# Nanobody variants against pyridoxamine 5'-phosphate oxidase

The target was pyridoxamine 5'-phosphate oxidase: MSGDLRDVLRALPGFPPSLPELSVEEAPEDPTVLFRRWLNDAIAEGSRQPHAFDLLTLRPDGAPVGRVLIVKEIDGRGVHFSTHESSRKGAHLAANPVASMLFFWRESGRSVRLTGTVDSLSDEESARDWEQRPNYDGAPNPDWRLYALAPTEAEFMQAREDRRHVRVEYLLGADGWSRGHVTTPAG

The starting nanobody, numbered sequentially along its chain, was: QVQLVESGGGLVQAGGSLRLSCAASGFTYSLSVMAWFRRAPGKEREFVAAIRVAASLPFYTDSVKGRFTISRDHAKNTVSLQMNSLRPEDTAVYYCAAQEIVSSVSNEEKYDYWGQGTRVTVSA

Folding the sequences together gives this model.
């Protein structure tokens, strides 16, 4: 292999040659409907860990930090995930309940960013989530917490072979969800 | 079926404060918006403030911005309206309302549930 990292990176394979489309006209008014559709597409195509995402939180000093978690459920409260409440990310959410979720499905050339507010869910729901883990041993864990991110902004990106990638952006305002469409060069 | 119950109305001097509360009860469907509307004597009901419940995202009519604060209680479907620097023109019956499906917060025709109202009187 060449010793020049730049050359190595430029030689890596890109997205697959056949990519799905994003129809702006057919995009739903509610971004959680589109998110659910794209997640189901990733599952159907056999993507590894299609429900994995990077949760971006803010430290008290304002620095952004991320880590990979998995989606547990989607309902009217938003996109659910869980972790230990005493963890660093639990502390960040307690101090500043704003976060982003970033999904990247490389086989379809798709990414989603959901930004919004995070709420902790009930003790009962959190306990049920703990009990459903594969390695549950019968012991309760009161530090385990189920959270929901309620989106106020979303971005859906569909890569294209011609590099004229399509973006649909959603913003939750007084009139409900509004959306815009942007076709921009990659990067 | 959702029921909304307002409380906290009363008589207050101009410049004073009141806190209204609205408790939602009934079936388990999550409400998307809870809001306050008001009807002054001789006028039509008008939008005051709303909160998108899941995101805790508030909206206000211009005449109350900076004076009123809408907030929700995480433990229950309860929303409060803190009203500061009250003026005689704030005198009205205040109604709590709720939407299930995400829509415009200021369009009263989009609200599925309404409370009975609580009277607020601001004396000069």

All structures, and each change's effect on binding, were computed rather than measured.

## 1. Arginine in place of Ser104

Arginine in place of Ser104, in the nanobody's CDR3 loop, was predicted to diminish binding greatly. The serine had only grazed the target's loop residues Ala174 and Asp175. A positive side chain near an aspartate looks attractive, but the variant had no reliable docking position, so no new contacts could be assigned. The starting design remained the parent sequence.

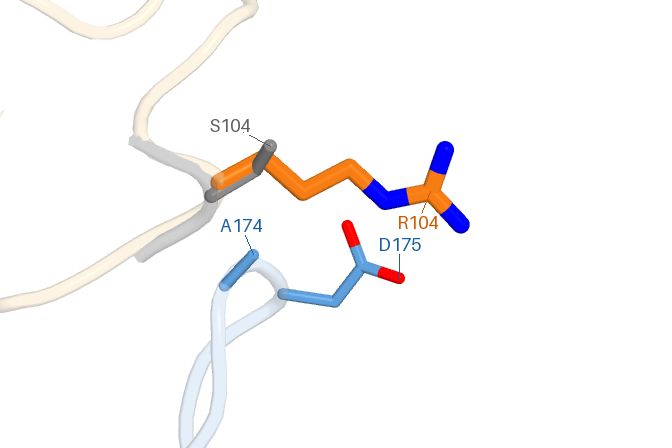
Arginine (orange) in place of Ser104 (gray), overlaid on the parent's pose, with target Ala174 and Asp175 in blue. Here and below, any dashes link polar atoms that lie close in one sampled model; the discussion ignores those that don't recur across predictions.

## 2. Glutamine in place of Ser104

With glutamine in place of Ser104, predicted binding also fell steeply. Glutamine is neutral and can form hydrogen bonds farther out than serine, yet the light touch on target Ala174 and Asp175 gave way to an uncertain pose. Extra reach and polarity were apparently not enough, and the change was dropped.

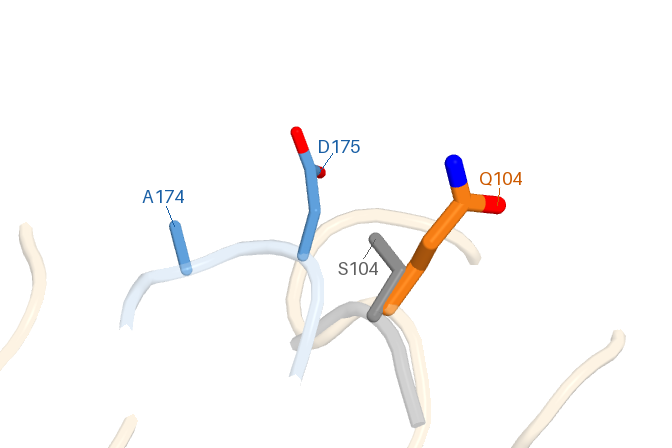
Glutamine in place of Ser104, overlaid on the parent's pose, with target Ala174 and Asp175.

## 3. Lysine in place of Ser104

Lysine in place of Ser104 was predicted to boost binding, and this variant became the parent sequence. Where serine had hardly reached, lysine lay against target Asp175 and formed a salt bridge with it. The nanobody's Val102 also gained contact with target Gly176 and Trp177.

Charge alone cannot explain the gain, since arginine is positive too. Lysine's compact charged tip may fit where arginine's broad guanidinium group does not, while offering an attraction that glutamine lacks.

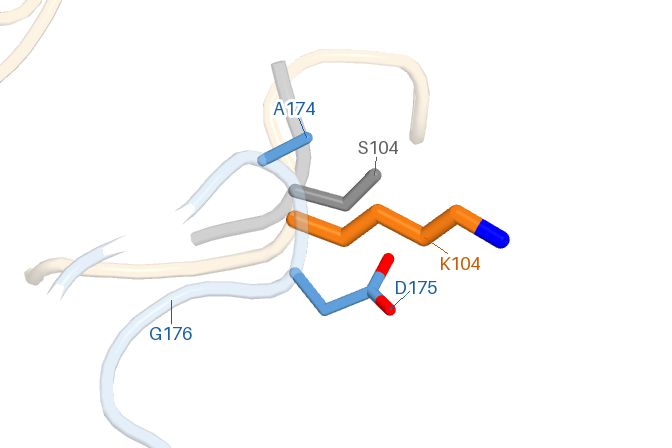
Lysine in place of Ser104, with target Ala174, Asp175 and Gly176.

## 4. Tyrosine in place of Val102

Tyrosine in place of Val102, also in CDR3, sharply diminished predicted binding. Valine had rested against target Gly176 and Trp177, whereas the tyrosine variant could not be placed with confidence. A compact hydrophobic group probably suits that surface better than a long aromatic one. Valine stayed.

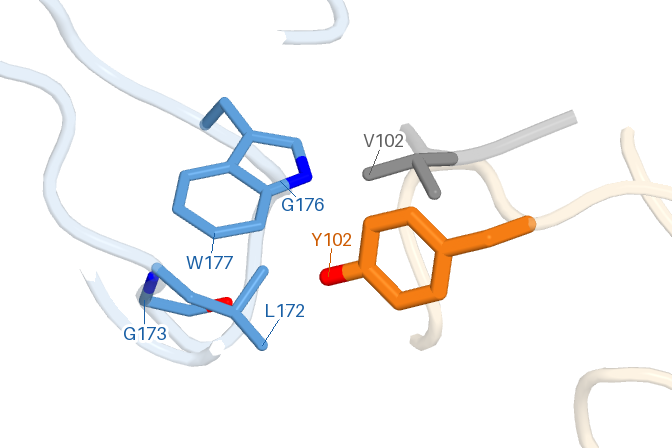
Tyrosine in place of Val102, with target Leu172, Gly173, Gly176 and Trp177.

## 5. Leucine in place of Phe59

In CDR2, leucine in place of Phe59 was predicted to diminish binding severely. The phenyl ring had covered target Gly173 and Ala174, and without it no dependable pose emerged. Such small residues leave the backbone accessible, and a flat ring may lie against it better than a branched side chain. The change was discarded.

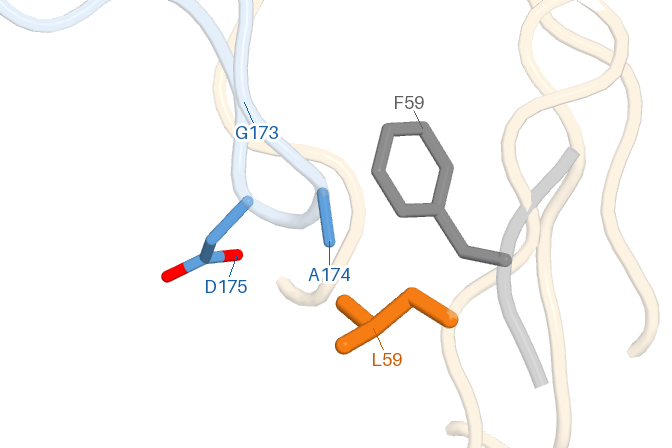
Leucine in place of Phe59, with target Gly173, Ala174 and Asp175.

## 6. Methionine in place of Phe59

Methionine in place of Phe59 likewise brought a large drop in predicted binding. Methionine is hydrophobic and more pliable than leucine, but the pose was again uncertain, with no clear substitute for the ring's contact with target Gly173 and Ala174. Hydrophobicity alone seemed insufficient, and the parent sequence kept phenylalanine.

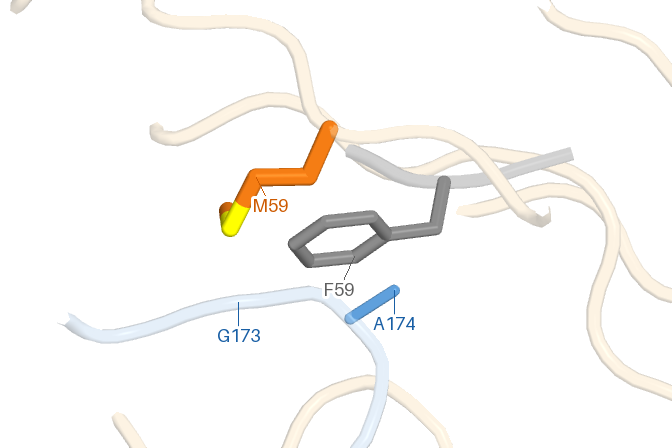
Methionine in place of Phe59, with target Gly173 and Ala174.

## 7. Glycine in place of Ser56

Glycine in place of Ser56, in CDR2, was predicted to boost binding and was carried forward. Neither residue touched the target consistently, so contacts did not explain the gain. The position lies between the nanobody's Ala55, whose backbone hydrogen-bonded to target Thr117, and its Leu57, which leaned on target Leu172. Glycine allows unusual backbone angles and may have eased the turn between them.

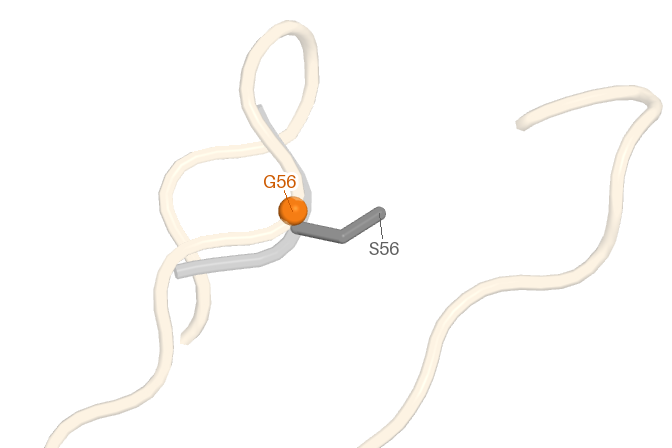
Glycine in place of Ser56, with no target residue near enough to draw.

## 8. Phenylalanine in place of Tyr29

Phenylalanine in place of Tyr29, in CDR1, was predicted to diminish binding greatly. Tyrosine had lain against target Arg77, but phenylalanine held no stable contact. The nanobody's Leu31 picked up target Gly76, while its Val102 lost target Gly176 and Trp177. Removing one hydroxyl thus affected CDR3 as well, suggesting that the tyrosine helped orient the whole nanobody. It was retained.

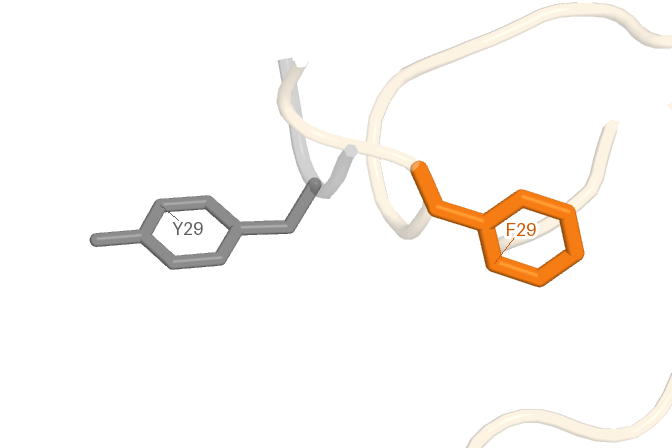
Phenylalanine in place of Tyr29, with the parent overlaid on the variant's pose and no target residue near enough to draw.

## 9. Tyrosine in place of Ser103

Predicted binding dropped steeply with tyrosine in place of Ser103. This CDR3 serine had only brushed target Ala174, Asp175 and Gly176, and the variant had no trustworthy pose. The large ring may have disturbed the loop that presents the nanobody's Val102 and Lys104, so a light contact need not mean room to grow. Serine stayed.

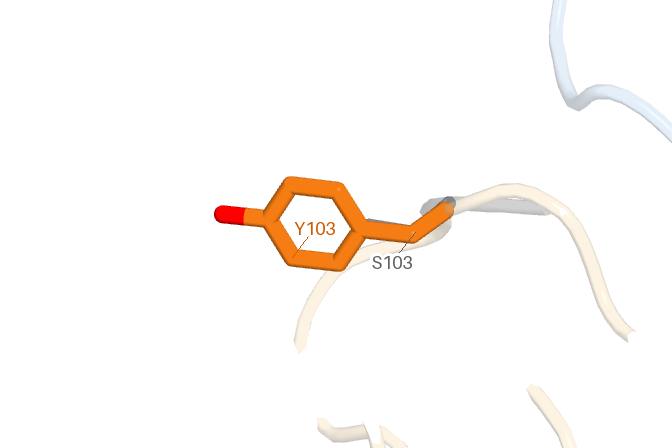
Tyrosine in place of Ser103, overlaid on the parent's pose, with no target residue near enough to draw.

## 10. Leucine in place of Arg52

Leucine in place of Arg52, in CDR2, was predicted to diminish binding severely. Arginine had pressed against target Leu172 and hydrogen-bonded to the backbone of target Gly173 and Ala174. Leucine's shorter side chain cannot donate hydrogen bonds, which may be why the variant found no convincing docking position. The parent sequence was unchanged.

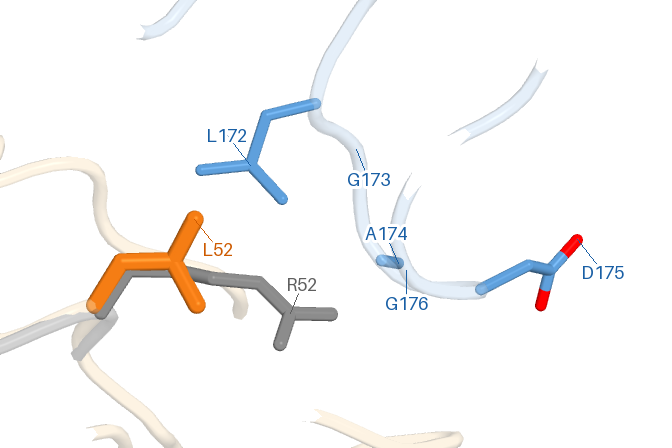
Leucine in place of Arg52, overlaid on the parent's pose, with target Leu172 through Gly176.

## 11. Proline in place of Ala54

Proline in place of Ala54, in CDR2, diminished predicted binding. It preserved alanine's contact with target Arg77 and added target Ala150, while the nanobody's Leu57 gained target Thr152. These extra contacts did not account for the loss. Proline restricts the backbone and removes an amide hydrogen, possibly at a cost greater than the added packing repaid. Alanine was kept.

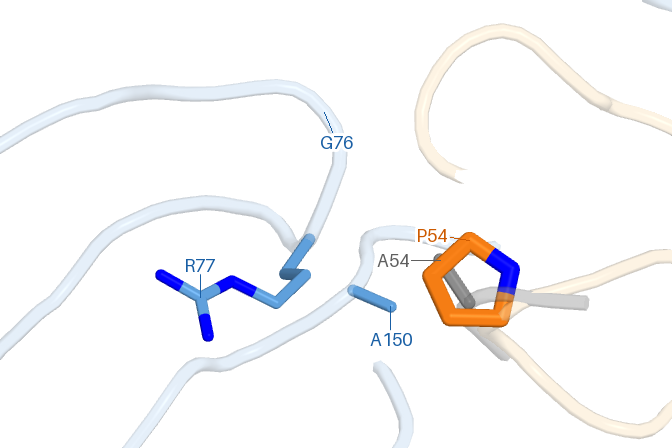
Proline in place of Ala54, with target Gly76, Arg77 and Ala150.

## 12. Tryptophan in place of Phe59

Tryptophan in place of Phe59 was predicted to diminish binding greatly. Although the side chain remained aromatic, the fit against target Gly173 and Ala174 gave way to an unreliable pose. Taken with leucine and methionine, this suggested that the site needs a ring of limited size. The change was not adopted.

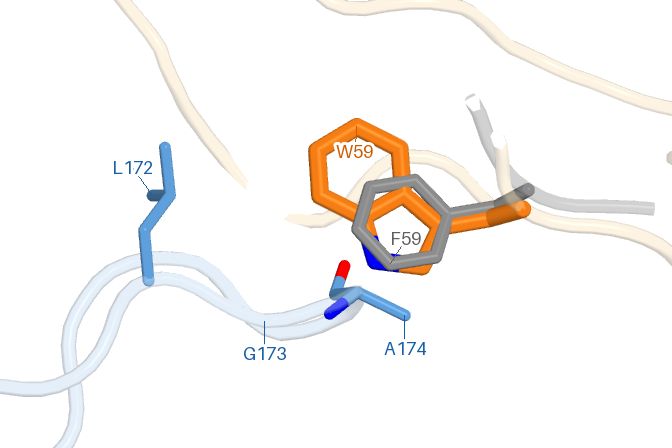
Tryptophan in place of Phe59, with target Leu172, Gly173 and Ala174.

## 13. Leucine in place of Gly56

With leucine in place of Gly56, binding was predicted to diminish. Leucine made no lasting contact with the target, just as glycine had made none, although the nanobody's Leu57 gained target Thr152. Glycine had now outperformed both serine and leucine, consistent with a role in shaping the CDR2 backbone, and it stayed.

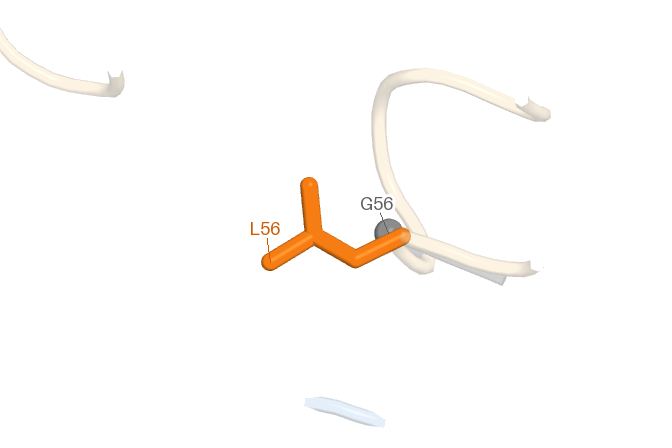
Leucine in place of Gly56, with no target residue near enough to draw.

## 14. Alanine in place of Val33

Alanine in place of Val33, in CDR1, was predicted to boost binding, and the variant became the parent sequence. Neither side chain engaged the target steadily, so the contacts offered no explanation. One possibility is that the smaller residue let the neighboring binding loops settle more comfortably.

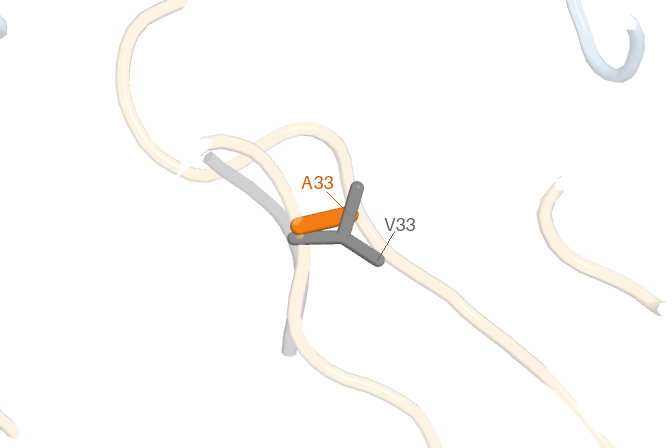
Alanine in place of Val33, with no target residue near enough to draw.

## 15. Histidine in place of Arg52

Histidine in place of Arg52 sharply diminished predicted binding. Histidine still met target Leu172 and hydrogen-bonded to the backbone of target Gly173, but the bond to target Ala174 was gone. Together with the leucine variant, this suggested that arginine's length and multiple donors matter for holding this stretch of backbone. Arginine was retained.

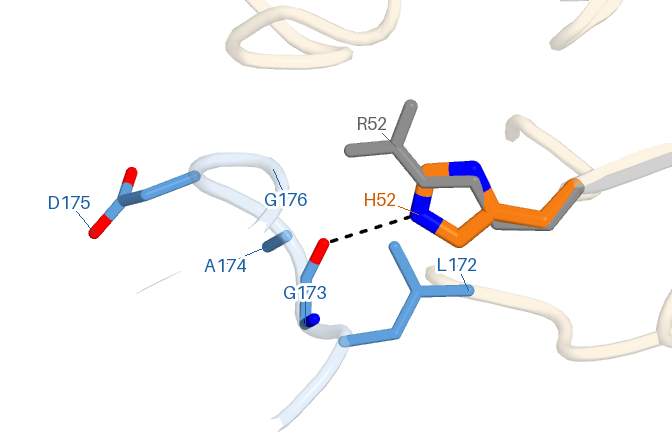
Histidine in place of Arg52, with target Leu172 through Gly176.

## 16. Histidine in place of Phe59

Histidine in place of Phe59 was predicted to diminish binding, though the setback was milder than for the other changes at this position. Its ring kept the contact with target Gly173 and Ala174, which fitted a preference for a flat, single ring. Being smaller and more polar, it probably packed less well, and phenylalanine stayed.

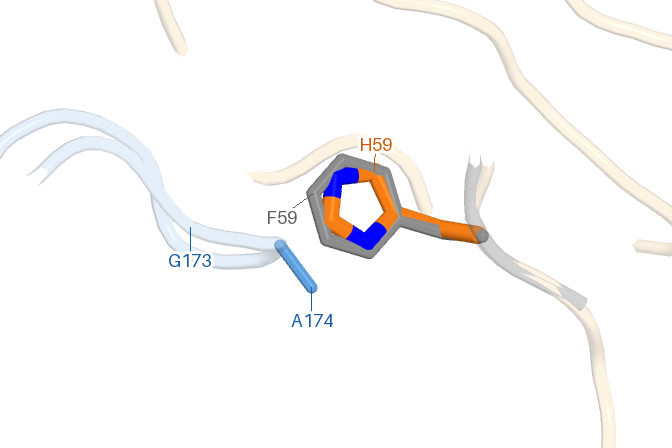
Histidine in place of Phe59, with target Gly173 and Ala174.

## The final design

The best design was variant 14, with lysine in place of Ser104, glycine in place of Ser56 and alanine in place of Val33. It was predicted to bind far better than the start, and its interface was modelled with confidence.

Its sequence was: QVQLVESGGGLVQAGGSLRLSCAASGFTYSLSAMAWFRRAPGKEREFVAAIRVAAGLPFYTDSVKGRFTISRDHAKNTVSLQMNSLRPEDTAVYYCAAQEIVSKVSNEEKYDYWGQGTRVTVSA

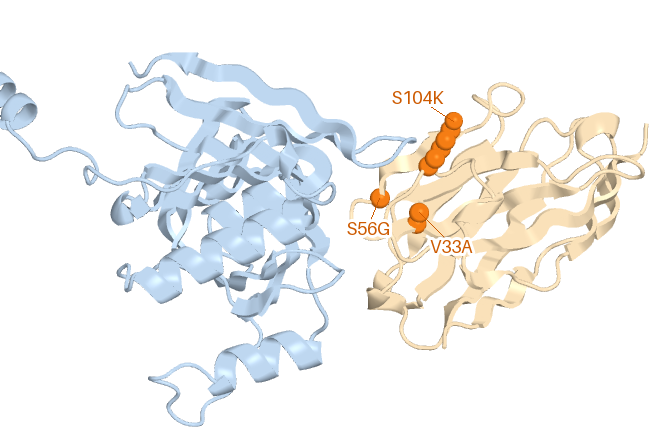
The whole final complex, with the target pale blue, the nanobody pale orange and the side chains that differ from the start as orange spheres.

## What this target wants from a binder

The predictions favored a close hold on the target's stretch from Leu172 to Trp177. In CDR2, that meant a long hydrogen-bond donor, Arg52, for the target backbone, a flat nonpolar ring, Phe59, over target Gly173 and Ala174, and Leu57 against target Leu172. In CDR3, it meant compact Val102 against target Gly176 and Trp177, a small Ser103, and Lys104 beside target Asp175. That lysine's packing persisted in the final model, although its salt bridge did not. The nanobody's Tyr29 was favored with its hydroxyl intact, and in the final model it both packed against and hydrogen-bonded to target Arg77.

Like Leu57, several other contacting nanobody residues were never varied. Val105 paired backbone to backbone with target Ala174, and Ala55 bonded to target Thr117. Framework Arg72 and His74 met target Asp119 through a salt bridge and a hydrogen bond, respectively.

Away from direct contact, the predictions favored small residues at nanobody positions 33 and 56. They disfavored tyrosine at 102 or 103, proline at 54, arginine or glutamine at 104, and every replacement tried for Tyr29, Arg52 or Phe59.